Mutating a nanobody against a Bacteroidota carboxypeptidase regulatory-like domain

A tryptophan on a strand of the target is the most distinctive residue of this site, lying among an isoleucine, small side chains and several polar or charged ones. The target is a carboxypeptidase regulatory-like domain-containing protein from Bacteroidota, possibly just one domain of it, and the binder is a 124-residue nanobody. All structures and binding verdicts here come from computation, not experiment.

Target sequence: MKFTGIKLAAITFAAAGLFAFNSLRSGSIKGTVSPAEGGVRAWAESSTDTLRAPVINGSYEITDAKPGSYKVIIEAKPPYKNAAKDGITVTDGQAADAGEIKLEK

Starting nanobody: QVQLQESGGGLVQAGGSLRLSCTVSGRTFSGPSLGWFRQAAGKGREFVAAMDWEDGNTYHTDSVKGRFTISKDSAKNTMYLQMNSLKPEDTAVYYCAHFIMLTGGIDLDFIDNWGQGTQVTVSS

This is the structural model for those sequences.
């Protein structure tokens, strides 16, 4: 969506402008972890929110992610170390794919 | 970014008390843990106490259990550490941090948001 509607809403109705910002759709963050048994949870951390989902059979999907930039953290179980991946961008209503995160011991 | 500001440190006699404050700005206290760490001169940074903001669960390292109490005032976005029965070995710079409590415990490599620190000095 172009910004044309937002400009008109800001000029004509301040309250409508606020409602337009509230209408941005949450997306999701998905990815995989190897080895599949090493991950317990995936976390997504932005400047304003922290979200999580379980890792099930080496896969996860973190729902209700507001648009923005996220750091994905894989909470690992021993002997694996926790891992992270920066720069995961969620856009309005879209699923972001963090790809595979390989756990090290 | 989360911004953290500690206050309340100072010089105190052994057996005394202090209350540290950590004020958080830049986000609401929704989500993971907010906690206290300390670093004595020449030592690594160590965990002291933390709380899960939404669930209210608290955690303390063994050496401070029963002496230190962590609490919050959500209206002021402020966490407190009430430190009673202070000992000289409690002397350190105390840091507030915002972090995720992970399954293997606290992982300092995954803590990016630290306060500036407040000095606590306990004299005998």

Numbering is sequential along each chain and follows no antibody scheme. The target's strands supply Arg41, Trp43, Glu45, Thr50, Lys71, Ile73, Glu75, Ala83 and Ala84, and its loops supply Ser47, Thr48, Asp49 and Asn82. The nanobody meets them with CDR1 and CDR3. Each mutant is made from, and compared with, the parent sequence, meaning the best design so far.

Ser30 to Asn changes a CDR1 residue that only grazes the target's Thr48. The complex with this mutant is predicted to be about as tight as that of the parent sequence, which stays unchanged. Asn30 makes no lasting contact with the target, so exchanging one small polar side chain for another at the rim seems to matter little.

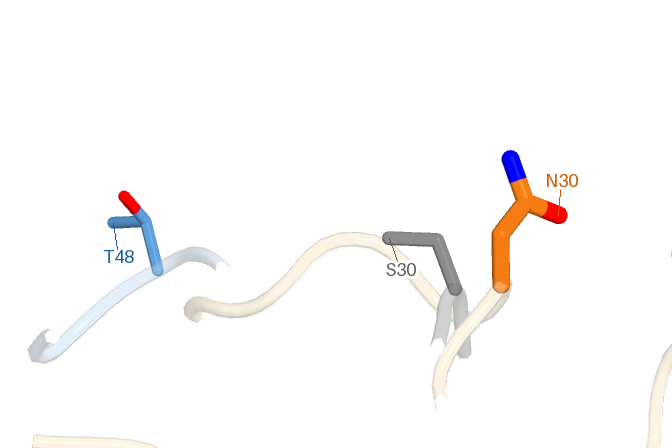
Ser30 to Asn beside the target's Thr48, with the old side chain in gray, the new one in orange and target residues in blue. In every panel, a dashed line is a polar contact in that particular model; a bond that most other predictions lack is treated as absent in the text.

Ile100 to Met alters a CDR3 residue that rests against the target's Trp43 and Thr50. The predicted effect on binding is unfavorable. Met100 keeps Trp43 but trades Thr50 for Ile73, while the binder's Arg27 gains a salt bridge to Glu45 and a hydrogen bond to the backbone of Ser46. These gains do not compensate, perhaps because a flexible, unbranched chain fills the space less snugly than isoleucine.

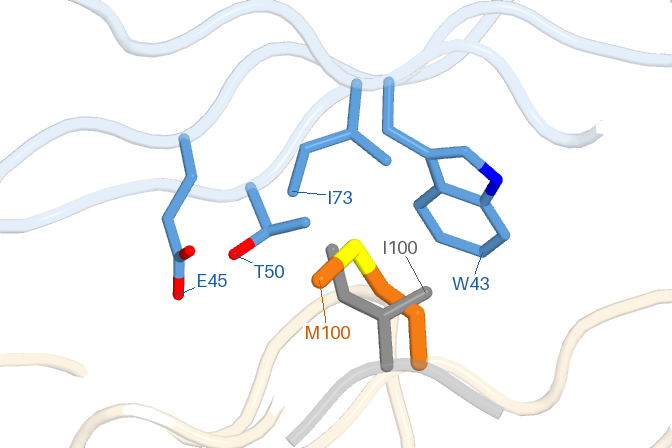
Ile100 to Met, with the target's Trp43, Glu45, Thr50 and Ile73.

Ser30 to Val returns to the CDR1 serine that brushes the target's Thr48. Swapping in valine is expected to make a stronger binder, and this mutant becomes the parent sequence. Like asparagine, Val30 has no persistent target contact, so no direct interaction explains the gain. A β-branched residue may help shape the loop. In the new parent, the binder's Arg27 hydrogen-bonds to Thr50 and its Pro32 reaches Trp43.

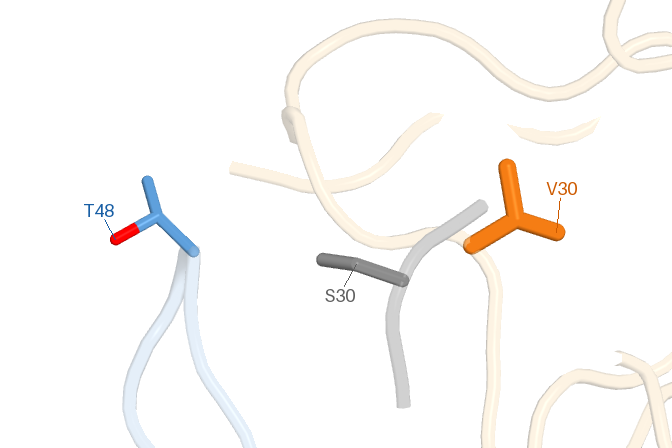
Ser30 to Val, with the target's Thr48.

Leu102 to Ile moves a branch point in a CDR3 residue that lies against the target's Glu75 and Asn82. The complex is predicted to be far weaker than the parent's. The mutant cannot be placed reliably on the target, so its contacts are unknown. Since the two side chains are isomers, shape is the likely issue: branching next to the backbone may crowd the loop or shorten its reach.

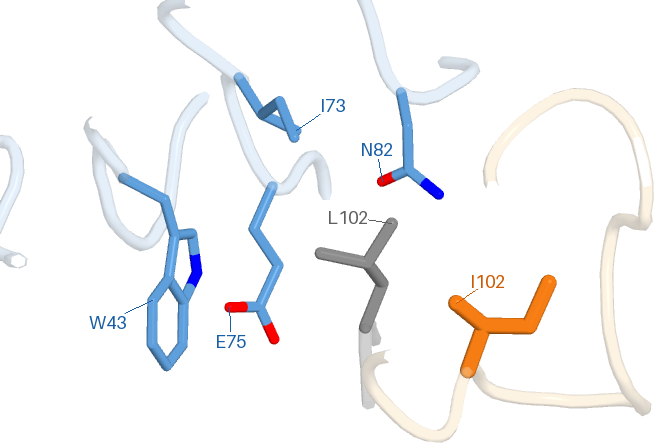
Leu102 to Ile, laid onto the earlier design's pose, with the target's Trp43, Ile73, Glu75 and Asn82.

Phe110 to Leu replaces a CDR3 ring that covers the target's Ile73, Asn82, Ala83 and Ala84. The computed effect is unfavorable. Leu110 retains only Asn82 from that patch and adds a backbone hydrogen bond to Lys71. CDR1 also shifts: Arg27 leaves Thr48 and Thr50 for Ser47, and the binder's Phe29 meets Ser47 and Thr48. Leu102 loses Asn82 as well. A flat ring probably covers the shallow patch better than leucine can.

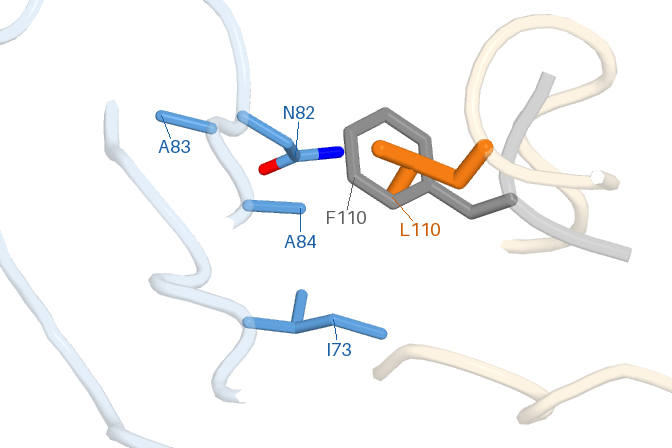
Phe110 to Leu, with the target's Ile73, Asn82, Ala83 and Ala84.

Gly31 to Asn adds a side chain where CDR1 comes just within reach of the target's Thr50. This is expected to leave a much weaker binder. Asn31 finds no steady partner, and the neighboring Pro32 loses Thr50, although the binder's Thr103 gains a hydrogen bond to Arg41. Glycine may allow a backbone turn or a close approach that keeps the proline seated.

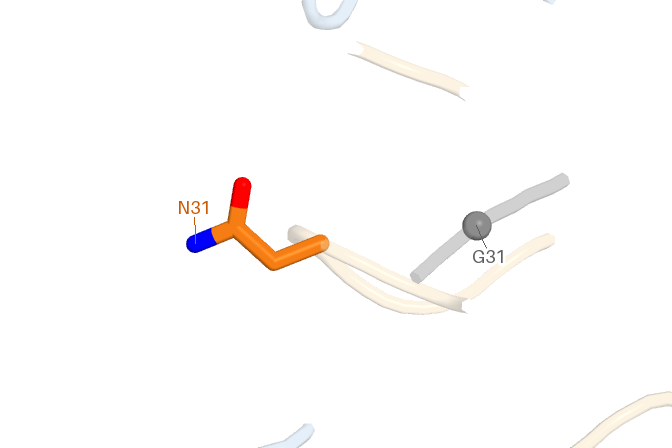
Gly31 to Asn, with the old binder laid onto the new pose and no target residue near enough to be drawn.

Phe110 to Ser puts a small hydroxyl side chain in place of the ring over the target's Ile73, Asn82, Ala83 and Ala84. The mutant is predicted to bind far less tightly than the parent sequence. No trustworthy model of the complex emerges. Serine presumably leaves this largely nonpolar patch uncovered, removing even more surface than leucine does.

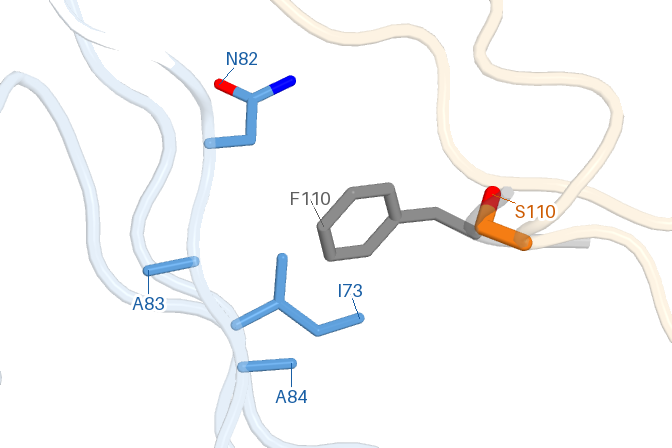
Phe110 to Ser, with the target's Ile73, Asn82, Ala83 and Ala84.

Ile100 to Val trims one carbon from the side chain that touches the target's Trp43 and Thr50. For predicted binding, the change is unfavorable. Val100 still meets Trp43 but no longer reaches Thr50. Methionine gives up the same contact, which suggests that isoleucine's combination of length and branching is what spans the two target residues.

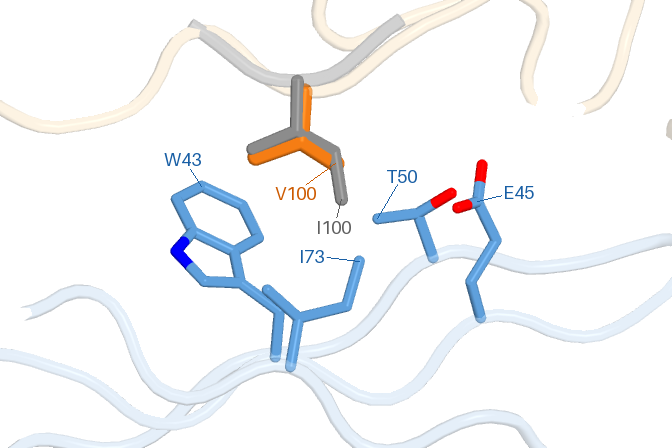
Ile100 to Val, with the target's Trp43, Glu45, Thr50 and Ile73.

Ile100 to Arg brings a long, positive side chain to the same spot against the target's Trp43 and Thr50. With arginine in place, the nanobody is expected to be a far weaker binder. Its position on the target is uncertain. Although the target's Glu45 is nearby as a possible partner, crowding and the cost of burying a charge probably outweigh any attraction.

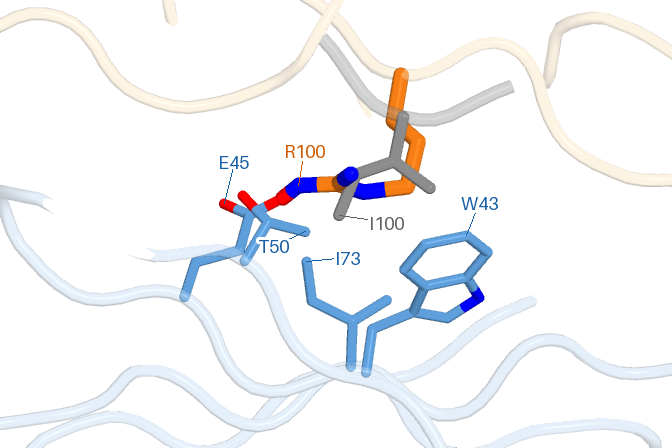
Ile100 to Arg, with the target's Trp43, Glu45, Thr50 and Ile73.

Arg27 to Tyr changes a CDR1 residue that leans on the target's Thr48 and hydrogen-bonds to Thr50. The modelled complex is less tight than the parent's. Tyr27 lies against Asp49 instead, and the binder's Asp112 ends up close to the like-charged Glu45. Losing both the hydrogen bond and a positive charge near this acidic stretch plausibly accounts for the decline.

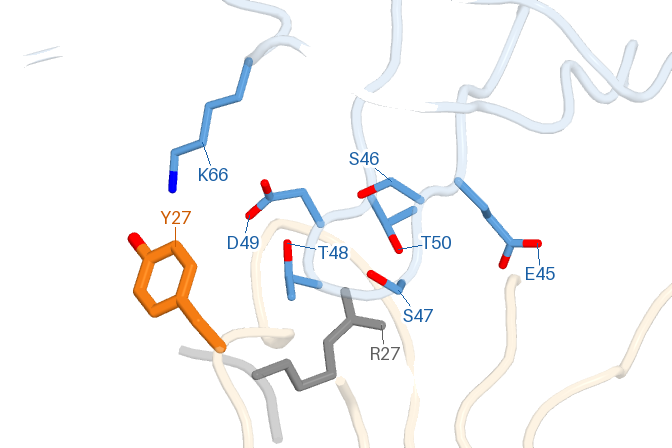
Arg27 to Tyr, with the target's Glu45, Ser46, Ser47, Thr48, Asp49, Thr50 and Lys66.

Arg27 to Glu reverses the charge of the residue that meets the target's Thr48 and Thr50. The predicted effect is strongly unfavorable. Glu27 stays against Thr48 but lacks the hydrogen bond to Thr50. With the target's Glu45 and Asp49 nearby, repulsion would explain why a negative residue fares worse than neutral tyrosine.

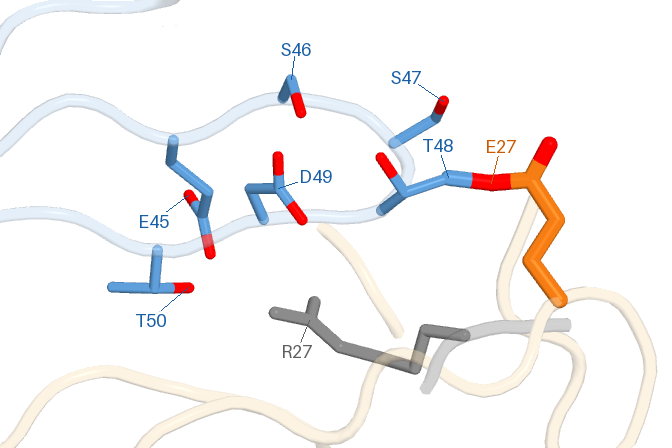
Arg27 to Glu, with the target's Glu45, Ser46, Ser47, Thr48, Asp49 and Thr50.

Phe110 to Trp enlarges the ring that sits over the target's Ile73, Asn82, Ala83 and Ala84. Swapping in tryptophan is expected to weaken binding greatly. The mutant has no dependable bound arrangement to inspect. Aromatic character alone is apparently not enough, and the larger indole may not fit between the loop and the target.

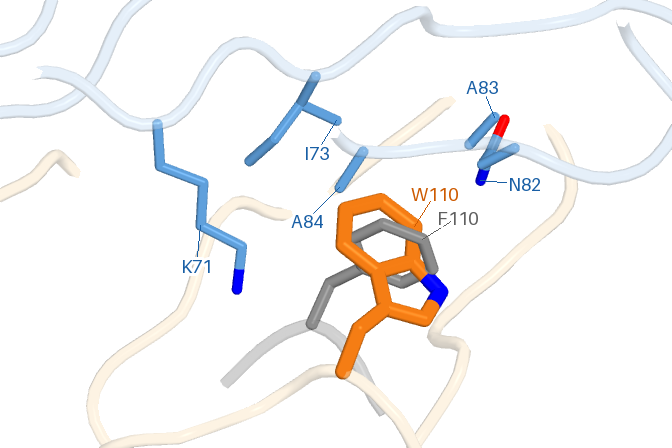
Phe110 to Trp, with the target's Lys71, Ile73, Asn82, Ala83 and Ala84.

Pro32 to Ala opens up a CDR1 ring that nestles against the target's Trp43 and Thr50. This mutant is predicted to bind less tightly than the parent sequence. Ala32 keeps neither contact, and a new hydrogen bond from the binder's Arg27 to the backbone of Asp49 does not make up the difference. Proline likely offers both a nonpolar surface for the tryptophan and stiffness for the loop.

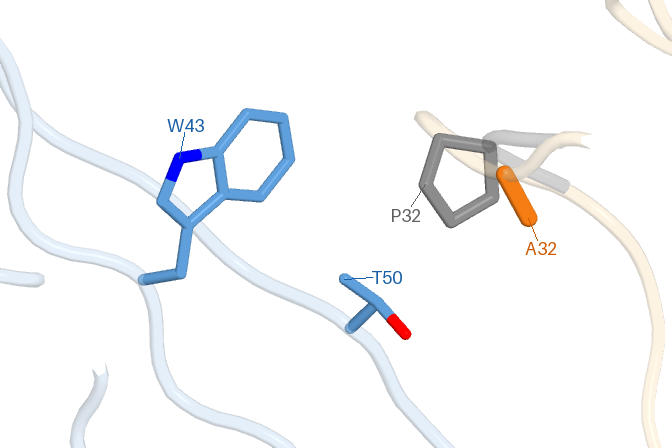
Pro32 to Ala, with the target's Trp43 and Thr50.

Asp112 to Arg flips the charge of a CDR3 residue that forms a salt bridge with the target's Lys71. The computed effect on binding is very unfavorable. Arg112 only skims Glu45, and the hydrogen bonds from the binder's Arg27 to Thr50 and from its Asp107 to Asn82 disappear. Replacing attraction to the lysine with repulsion probably unsettles the wider interface.

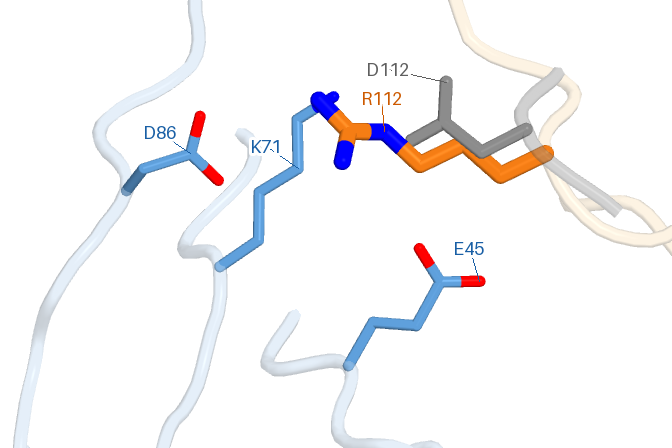
Asp112 to Arg, with the target's Glu45, Lys71 and Asp86.

Asp107 to Ser shortens and neutralizes a CDR3 residue that hydrogen-bonds to the target's Asn82. The change is expected to leave a much weaker binder. The prediction yields no convincing placement on the target. Serine can form hydrogen bonds, but it may lack the reach or the charge needed for this one.

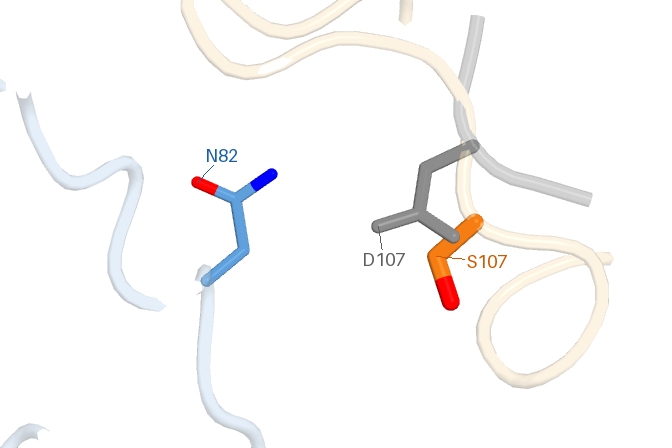
Asp107 to Ser, with the target's Asn82.

Phe110 to His offers a smaller, polar ring to the target's Ile73, Asn82, Ala83 and Ala84, which the phenylalanine covers. The complex is predicted to be far less tight than the parent's. His110 holds on to Ile73 and Asn82 but loses the alanines, while the binder's Gln1 comes against Ser47. Together with leucine, serine and tryptophan, this suggests that the patch needs a nonpolar ring of about phenylalanine's size.

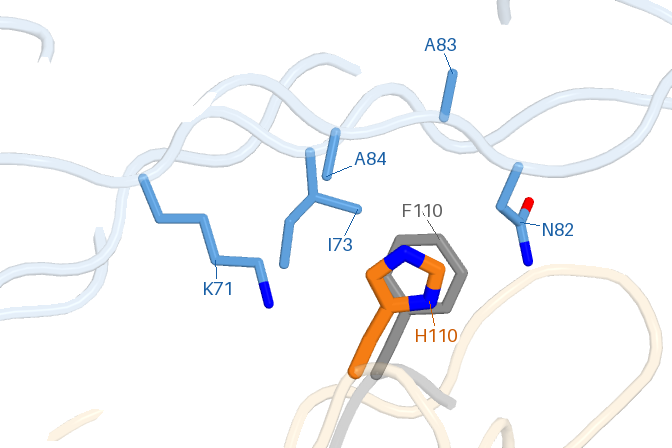
Phe110 to His, with the target's Lys71, Ile73, Asn82, Ala83 and Ala84.

Leu102 to Phe introduces a ring where CDR3 lies against the target's Glu75 and Asn82. The predicted effect is favorable, and this mutant becomes the parent sequence, carrying Val30 with it. Phe102 keeps those contacts and also reaches Ile73, which leucine touches in the starting design but not in the Val30 parent. The binder's Thr103 packs less against Glu75 but gains a hydrogen bond to Arg41. Phenylalanine, like leucine and unlike isoleucine, branches away from the backbone, and it probably adds useful surface without crowding the loop.

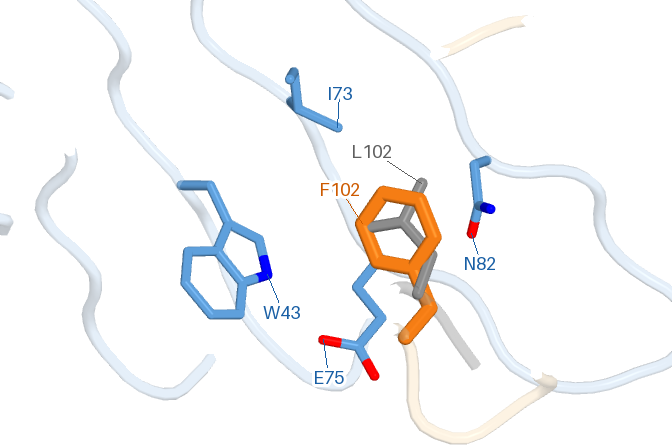
Leu102 to Phe, with the target's Trp43, Ile73, Glu75 and Asn82.

Asp107 to Asn keeps the size but removes the charge of the residue hydrogen-bonded to the target's Asn82. Swapping in the amide is expected to make a far weaker binder than the new parent sequence. Asn107 has only a glancing contact with Asn82 and forms no hydrogen bond to it. Since reach is preserved, the carboxylate itself seems to matter, which would also fit the serine result.

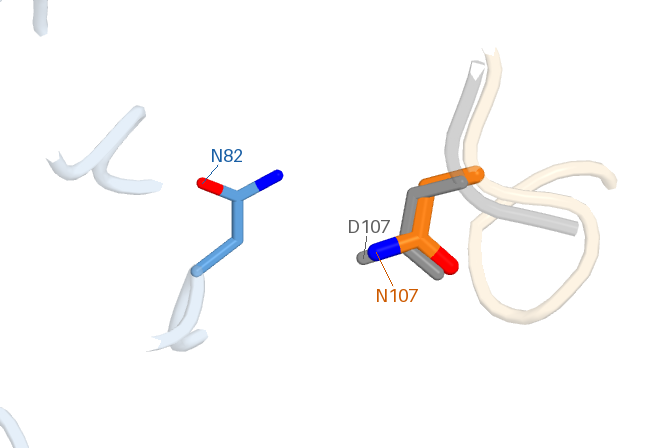
Asp107 to Asn, with the target's Asn82.

Asp107 to Gly removes the side chain that hydrogen-bonds to the target's Asn82. The mutant is predicted to bind much less tightly than the parent sequence, and how it would sit on the target is unresolved. Like serine and asparagine, glycine lacks the carboxylate, and it may also loosen CDR3.

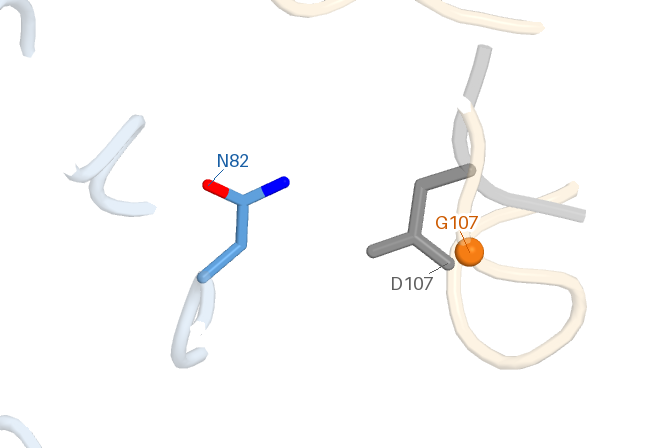
Asp107 to Gly, with the target's Asn82.

The best design overall combines Ser30 to Val with Leu102 to Phe. It is predicted to bind far better than the starting nanobody, and its interface is modelled with confidence.

Final nanobody: QVQLQESGGGLVQAGGSLRLSCTVSGRTFVGPSLGWFRQAAGKGREFVAAMDWEDGNTYHTDSVKGRFTISKDSAKNTMYLQMNSLKPEDTAVYYCAHFIMFTGGIDLDFIDNWGQGTQVTVSS

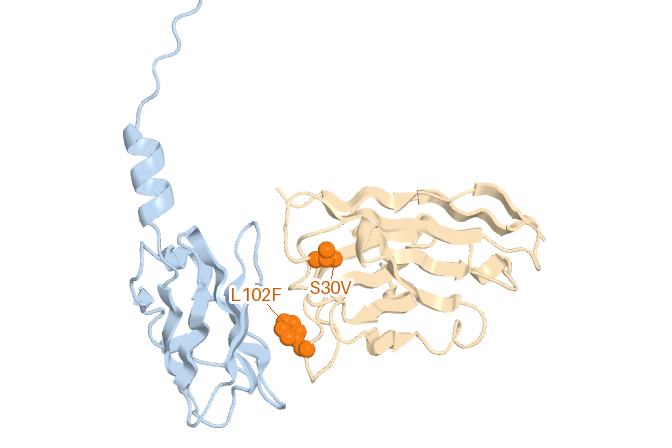
The whole final complex, with the target in pale blue, the binder in pale orange and the side chains that differ from the start as orange spheres.

The predictions favor a binder that covers the target's Trp43 and Ile73 region with closely fitted nonpolar side chains. Pro32 and Ile100 meet Trp43 and Thr50, and Ile100 also touches Glu45 in the final model. Phe102 covers Ile73, Glu75 and Asn82, while Phe110 covers Ile73, Asn82 and Ala83. Around these, the models favor positive Arg27 beside Thr48, Asp49 and Thr50, and carboxylates on Asp107 for Asn82 and Asp112 for Lys71. The binder's Thr103 hydrogen-bonds to Arg41 and Glu75, though no mutation tests it. In CDR1, Val30 and Gly31 are preferred, apparently for indirect reasons.

The changes to avoid, on these predictions, are charge reversal at binder positions 27 and 112, loss of the carboxylate at 107, isoleucine at 102, asparagine at 31 and alanine at 32. The same goes for a shorter, unbranched or charged residue at 100 and a smaller, larger or more polar one at 110.